Designing a nanobody against YhgF

The surface this nanobody covers on its target, the protein YhgF from Bacillota, is built from short strands and the loops between them. It mixes hydrophobic side chains with acidic, basic and polar ones.

Target sequence: MRPERDPRDELPAPLLKKDVLQLEDLKSGMELQGTVRNVVDFGAFVDIGVKQDGLVHISKLTKRFVKHPLDIVSVGDIVTVWVDSVDKQKGRVSLTMLPPGE

Starting nanobody: DVQLVESGGGLVQPGGSLRLSCAYSGSTDGVVNVDWYRQAPGKERELVAGIYLLSAGIADSTNYADSVKGRFTISRDSAKNTVYLQMNSLKPEDTAVYYCNANVERGGRYYKYWGQGTQVTVSS

In silico complex, binder last:
């Protein structure tokens, strides 16, 4: 059975001081993997490794019509997201599940 | 509690414009997202546009259904606790009751509040 991780660890090089992303590290267009933490009528909140979850609005879950976000995602799903906007003052992050340029 | 009042609906010819307003009041500090929905006779309610409210100086995150992109614009006036839907190039298919929906975060929970709706009729 092949391990899912390299024996060197996917962990960072010896000079890396933290594994935790900070809100300040996020840039528009950045691709991240995240875990769906909450699904509400207007979208899904996704944990991308910063303190604040980011919102994927229902219109940004998929290109097709969506009645309810639970039709597309469930709590615990690992999803690919891209950062749309970051608000450091309110601690809000806007995300999309639609690939950029598409 | 948050109370919402829609206004600006009416009768308009195809190709015309209307601006809907959604004024919200009450315990408004927790409002994080405002959506416009519409429901045409015999159809299910559908999302039209949404706005995720960000700080002044940062453009709000706006979202649109494909059927209205390029024709409708959602915006807000934070000083008045009002969200607007500018509807241009209106088509008969846009005929519906339009509802605004505020989503409020409080103590890690999300609560939703609806307005009573405003009728938009696009007819020759």
């Amino acid at each position: 059975m092949r391990p899912e991780r390299d024996p060197r660890d996917e962990l960072p090089a010896p000079l890396l001081k933290k594994d935790v992303l900070q809100l300040e590290d996020l840039k528009s267009g950045m691709e991240l993997q995240g875990t769906v933490r909450n699904v509400v009528d207007f979208g899904a909140f996704v944990d991308i490794g910063v303190k604040q979850d980011g919102l994927v609005h229902i219109s940004k879950l998929t290109k097709r019509f969506v009645k309810h976000p639970l039709d597309i995602v469930s709590v615990g799903d690992i999803v690919t997201v891209w950062v749309d906007s970051v608000d450091k003052q309110k601690g809000r992050v806007s995300l999309t599940m639609l690939p950029p340029g598409e | 509690d948050v109370q919402l009042v829609e206004s600006g609906g009416g009768l308009v010819q195809p190709g015309g414009s209307l601006r809907l307003s959604c004024a919200y009041s009450g315990s408004t500090d927790g409002v994080v997202n405002v959506d416009w929905y519409r429901q045409a006779p015999g159809k299910e309610r559908e999302l039209v546009a949404g706005i995720y409210l960000l700080s002044a100086g940062i453009a709000d995150s706006t979202n649109y259904a494909d059927s209205v992109k390029g024709r409708f614009t959602i915006s807000r006036d934070s000083a008045k606790n009002t969200v607007y839907l500018q509807m241009n190039s209106l088509k008969p298919e846009d005929t519906a009751v339009y509802y605004c929906n505020a989503n409020v975060e409080r103590g890690g929970r999300y609560y939703k509040y609806w307005g009573q709706g405003t009728q938009v009729t696009v007819s020759s």

Residues are numbered sequentially along each chain, without an antibody numbering scheme. All structures here are computed, as is every judgment that binding rises or falls; nothing is measured.

In the starting model, the binder's CDR1 and CDR3 loops gather around target F42, CDR2 lies along target L55, D87, Q89 and R92, and the framework reaches target H57 and F65. Each variant edits the binder and is compared with the baseline, the best design so far.

Does D35L make this binder stickier to the target? No, it is predicted to be less sticky. D35 in CDR1 forms a hydrogen bond with target H57. Leucine is similar in size but cannot make that bond, and the variant has no reliable pose. Placing a greasy side chain against a polar partner may be the cost.

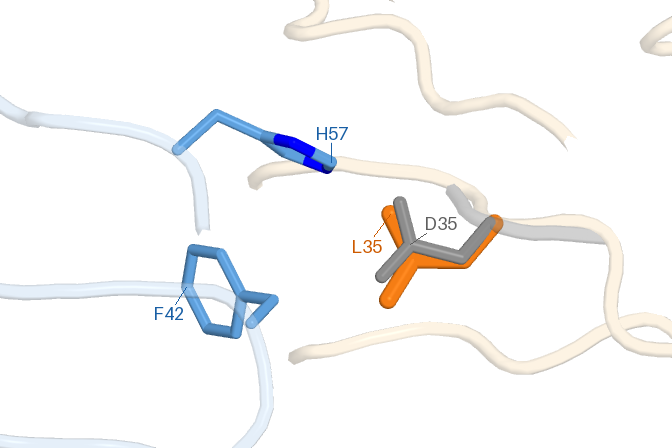
D35L near target F42 and H57, laid onto the earlier design's pose, with the old side chain gray, the new one orange and target residues blue. The close-ups each come from a single predicted structure, whose polar contacts are dashed; the text counts only contacts that most of the models share.

Should you prioritize Y52F when choosing which binders to make? No, deprioritize it; predicted binding falls. Y52 in CDR2 rests against target L55 and R92. Phenylalanine keeps the ring and drops only the hydroxyl, yet the complex can no longer be placed with confidence. The contacts do not explain this, since they show no hydrogen bond from that hydroxyl.

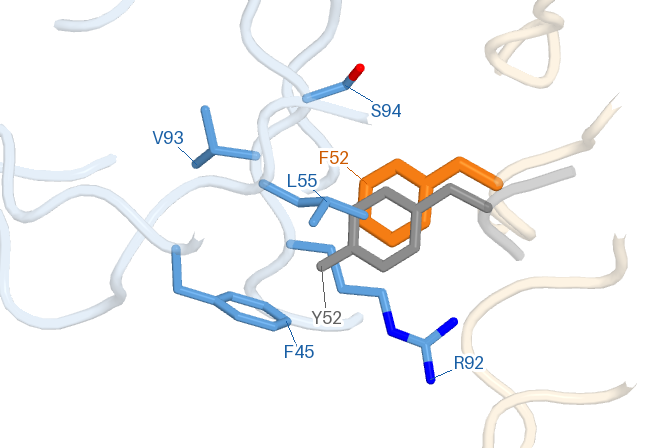
Y52F with target F45, L55, R92, V93 and S94.

If your budget covers only variants that improve binding, does Y52I qualify? It doesn't; computed binding goes down. Isoleucine is hydrophobic but shorter and branched, and no dependable pose emerges. Hydrophobicity alone seems insufficient to replace tyrosine against target L55 and R92.

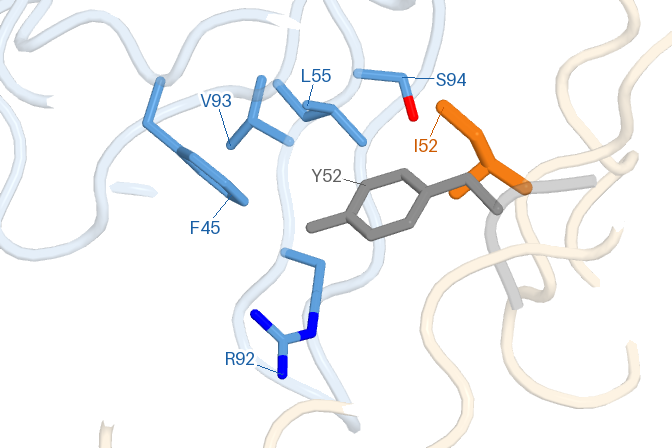
Y52I with target F45, L55, R92, V93 and S94.

Is the binder stickier with S55K? No, the prediction is that it sticks less. Binder S55 in CDR2 hydrogen bonds to target D87 and Q89, and a backbone bond also ties it to D87. Lysine could in principle pair with the aspartate, but the pose becomes uncertain. A long chain probably cannot reproduce bonds that serine makes so close to the backbone.

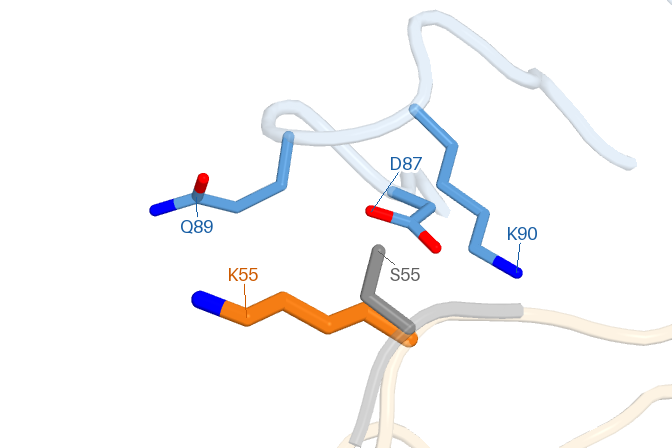
S55K with target D87, Q89 and K90.

Does V32Y+Y52N deserve priority? No; binding is predicted to drop. V32 in CDR1 touches target F42 and R92, and Y52 shares that arginine. One edit adds bulk while the other trades a ring for a small amide, leaving no trustworthy pose. Their separate effects are unknown.

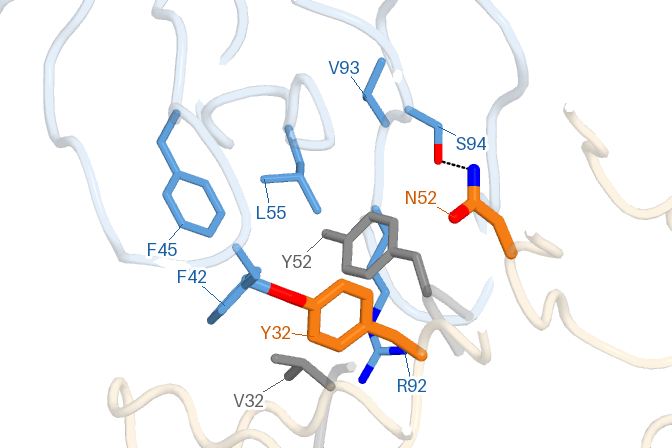
V32Y+Y52N with target F42, F45, L55, R92, V93 and S94.

Would G50Y+Y52K earn a place in a budget reserved for gains? It wouldn't; modelled binding goes down sharply. G50 in CDR2 only grazes target H57, so a tyrosine there needs room that may not exist. Lysine at 52 would bring positive charge near target R92. Either could contribute, but the model settles on no clear arrangement.

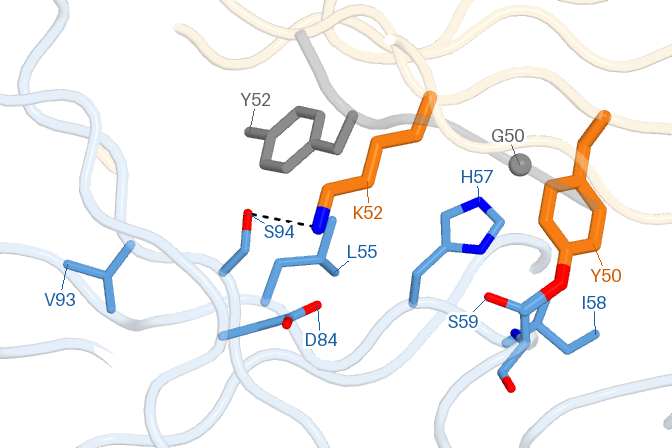
G50Y+Y52K with target residues including L55, H57, I58, S59 and S94.

Does N103H make the binder stickier? Yes, it is predicted to be stickier. Asparagine and histidine at this CDR3 position both lie against target F42, but histidine offers a flat ring that may suit the phenylalanine better.

The whole pose also shifts. Binder Y52 now reaches target F42, while framework residues S61 and N63 meet target H57 and I58, respectively. Binder D35 and L47 lose touch with target H57, and binder E44 gives up its salt bridge to target K67. The gain may therefore reflect the new seating as much as the ring. N103H becomes the baseline.

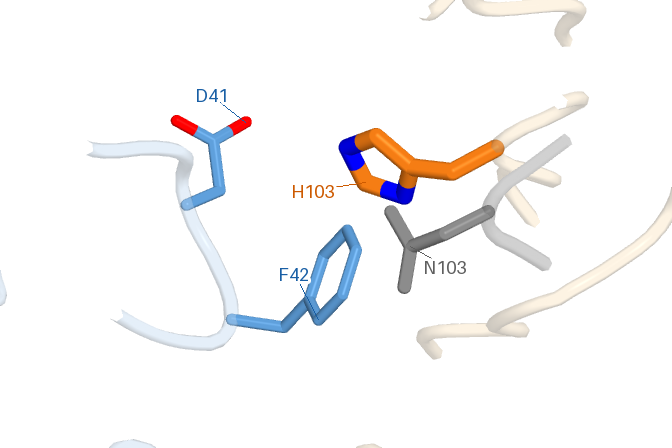
N103H with target D41 and F42.

Should I58N be high on your list? No, move it down; predicted binding falls steeply. Binder I58 in CDR2 leans on target D87, whereas asparagine holds no lasting contact. Binder L54 picks up target R92 without making up the loss. Even beside a charged residue, a hydrophobic side chain may be what supplies the fit.

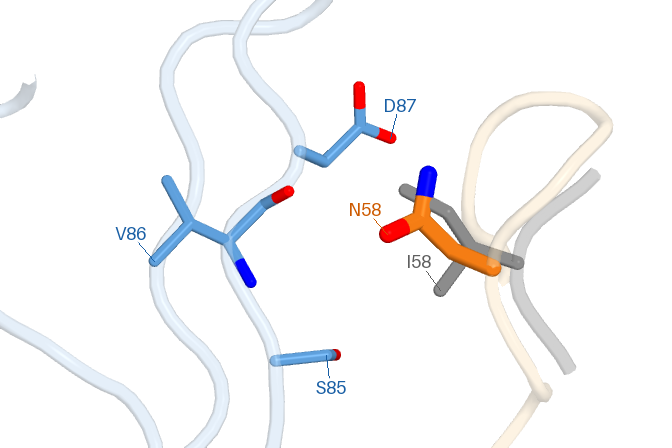
I58N with target S85, V86 and D87.

With funds only for improvements, does S55P qualify? It doesn't; binding is expected to be far weaker. Proline has neither serine's hydroxyl nor a backbone NH, and it constrains the loop. No credible pose remains, plausibly because the hydrogen bonding to target D87 is disrupted.

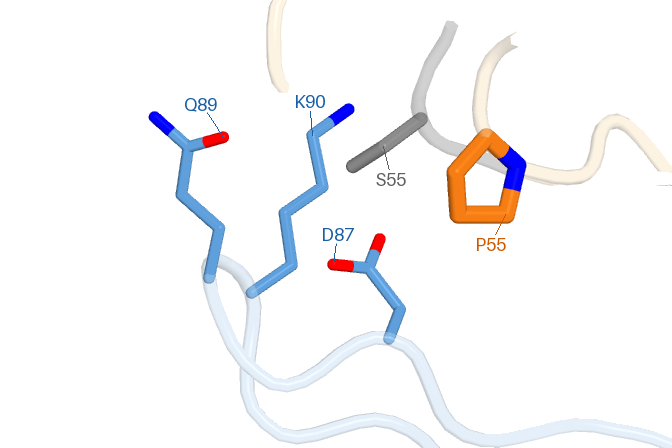
S55P with target D87, Q89 and K90.

Does L53F help the binder stick? Yes, it is predicted to be much stickier. In the current baseline, L53 in CDR2 only brushes target K90 and R92. With phenylalanine, the residue makes a backbone hydrogen bond to K90, and binder E105 in CDR3 gains a salt bridge to target R92. The ring itself makes neither bond, so it probably helps by settling the loops. The baseline now carries N103H+L53F.

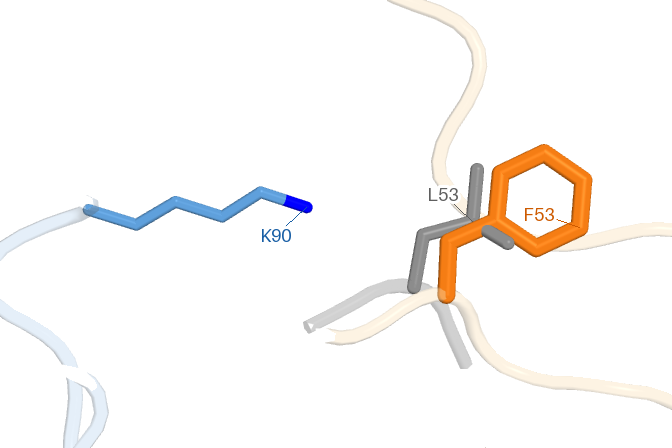
L53F with target K90.

Is S55N+N101S one to prioritize? No; computed binding falls a long way. Asparagine can form hydrogen bonds, but it is larger than the serine fitted against target D87 and Q89. N101 in CDR3 hardly meets target D41. The pair yields no convincing pose, and although the earlier edits at 55 make S55N the natural suspect, this variant cannot isolate it.

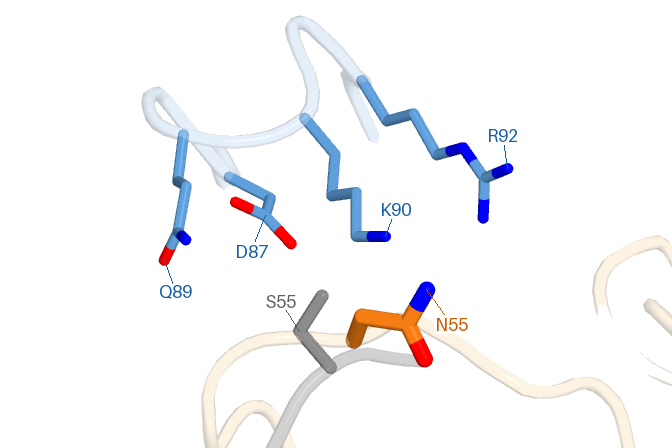
S55N, from S55N+N101S, with target D87, Q89, K90 and R92.

Does E105K make the cut when only gains are funded? It doesn't; predicted binding goes down heavily. Binder E105 pairs with target R92, and lysine reverses its charge and finds no stable partner. Binder F53 also loses its backbone bond to target K90, suggesting that these two interactions support each other.

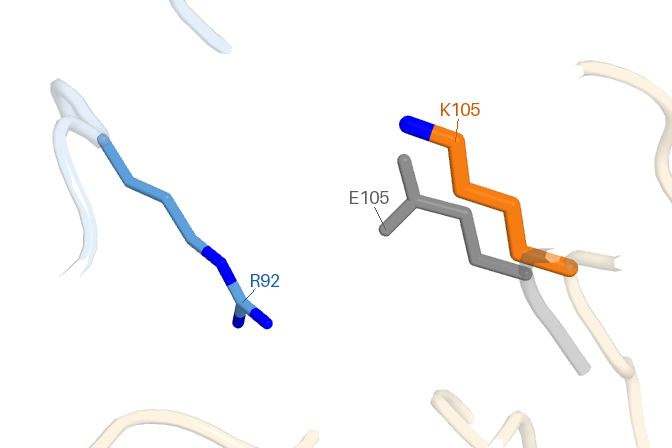
E105K with target R92.

Will Y52I+S55I give a stickier binder? No, a far less sticky one is predicted. Y52 now spans target F42, L55 and H57, while binder S55 bonds to target D87. The isoleucines remove both the aromatic ring and the serine hydroxyl, and the pose is left unresolved. Y52I was unfavorable alone on the starting design, but its share here is unknown.

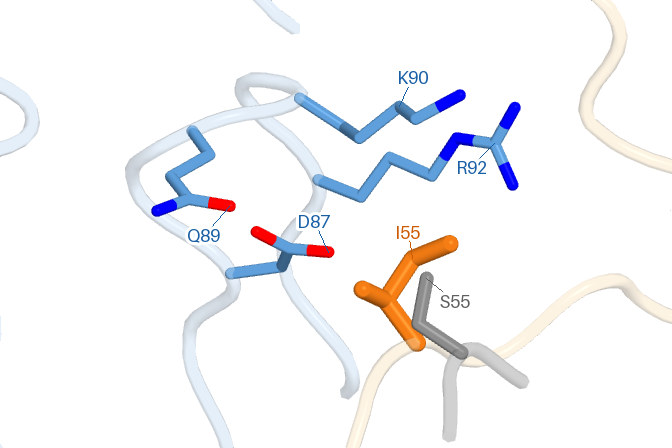
S55I, from Y52I+S55I, with target D87, Q89, K90 and R92.

Should Y52D go to the front of the queue? No, deprioritize it; modelled binding drops greatly. Aspartate puts a short, charged group where tyrosine covers target F42, L55 and H57. The variant cannot be placed reliably, as might be expected when a charge replaces broad contact with a largely hydrophobic patch.

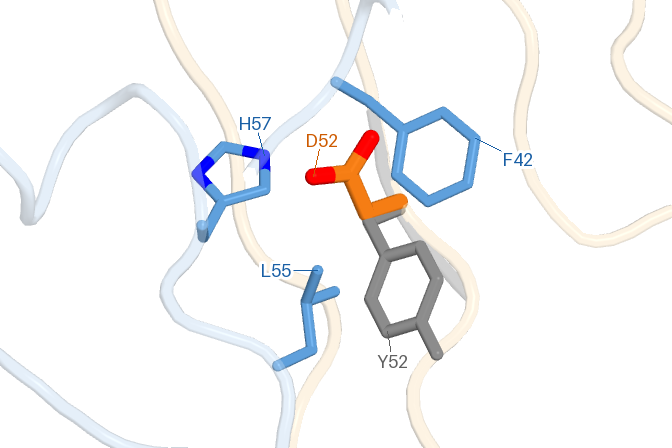
Y52D, laid onto the earlier design's pose, with target F42, L55 and H57.

On the same tight budget, does Y52M qualify? It doesn't; predicted binding is much lower. Methionine still reaches target L55 and H57 but misses F42. Binder I58 gains target S85, yet binder F53 loses its bond to target K90, binder S55 its packing against target Q89, and binder H103 a hydrogen bond it makes to target D41 in the baseline. Tyrosine's particular shape seems to keep contacts aligned across both loops.

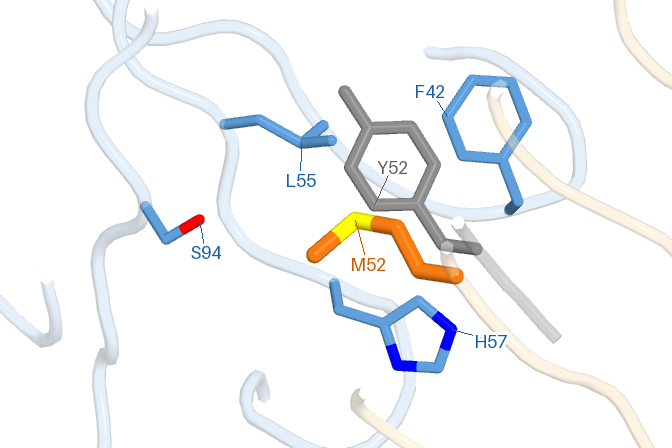
Y52M with target F42, L55, H57 and S94.

Does I58V make the binder stickier? No, it is computed to be far less sticky. Valine is one carbon smaller and still touches target D87, but other contacts move. The backbone bond from binder F53 switches from target K90 to R92. Binder Y52 leaves target H57 as binder N63 reaches it, and binder L47 leaves target F65. The larger side chain may act as a spacer that sets how the binder sits.

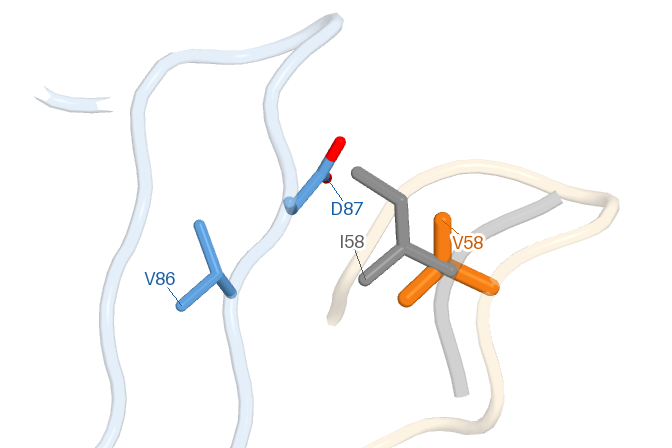
I58V, with the old binder laid onto the new pose, beside target V86 and D87.

Should you prioritize I58L+Y110I? Yes, prioritize it; predicted binding rises. Leucine keeps isoleucine's size and its contact with target D87, consistent with the spacer idea. In CDR3, Y110 covers target V40, F42 and F45, while isoleucine retains only F42. That smaller footprint does not explain the gain, and neither edit can be credited alone. Both join N103H and L53F in the baseline.

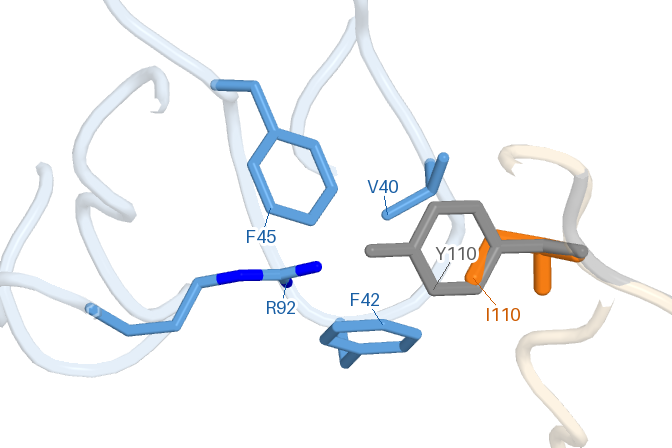
Y110I, from I58L+Y110I, with target V40, F42, F45 and R92.

If you can pay only for better binders, does E105R qualify? It doesn't; expected binding goes down. Arginine finds target F45, but replaces the salt bridge with a positive charge close to target R92. Binder N63 trades target S59 for H57, and binder F53 loses its bond to target K90, as it did with lysine at 105. Both results point to a preference for negative charge here.

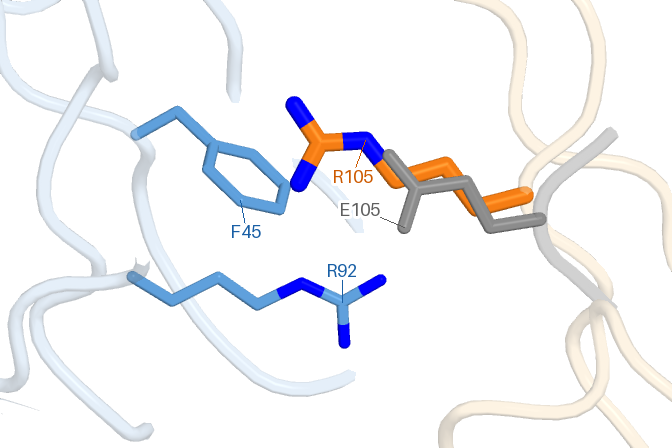
E105R with target F45 and R92.

Does F53W+H103Y make the binder stickier? No, it is predicted to be much less sticky. Tyrosine at 103 preserves histidine's hydrogen bond to target D41 and its packing against D41 and F42. Tryptophan at 53 loses the bond to target K90 and keeps no steady contact. Binder S55 loses its backbone bond to target D87 and its packing on Q89, despite new contacts from binder N33 to target H57 and binder L54 to target S85 and V86. The losses cluster in CDR2, hinting that tryptophan is too bulky, though the edits are not separated.

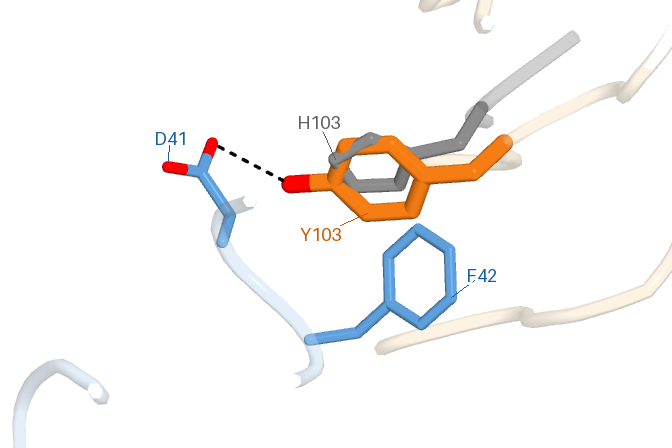
H103Y, from F53W+H103Y, with target D41 and F42.

The best design overall carries L53F+I58L+N103H+Y110I. It is predicted to bind far better than the start, and its interface is modelled with confidence.

Final nanobody: DVQLVESGGGLVQPGGSLRLSCAYSGSTDGVVNVDWYRQAPGKERELVAGIYFLSAGLADSTNYADSVKGRFTISRDSAKNTVYLQMNSLKPEDTAVYYCNAHVERGGRIYKYWGQGTQVTVSS

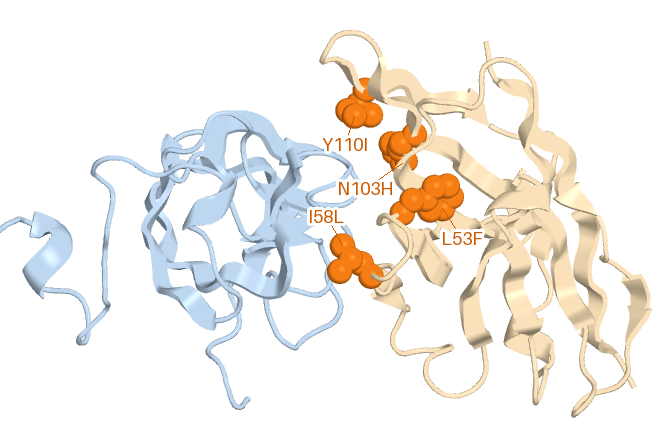
The final complex, with the target pale blue, the binder pale orange and side chains that differ from the start as orange spheres.

What does this target want from a binder? The predictions favor surrounding target F42, here with binder V32, N33, Y52, H103 and I110. Tyrosine at 52 also bridges to target L55 and H57, and every variant replacing it fares worse, even with phenylalanine. At 103 they favor histidine over asparagine: a ring that lies on target F42 and can hydrogen bond to target D41, which also pairs with binder K112.

Along the target loop from D87 to R92, they favor a small serine at binder position 55 to bond with D87, phenylalanine at 53 with its backbone bonded to K90, and glutamate at 105 opposite R92. Position 58 appears to need a hydrophobic side chain the size of leucine or isoleucine, with leucine supported only alongside Y110I. The binder's framework completes the interface against target H57, I58, S59 and F65.

The predictions argue against positive charge at binder position 105, larger residues or proline at 55, smaller or polar residues at 58, and, less certainly, tryptophan at 53. They favor edits that keep CDR2 and CDR3 seated together, since a new contact in one place often fails to repay those lost elsewhere.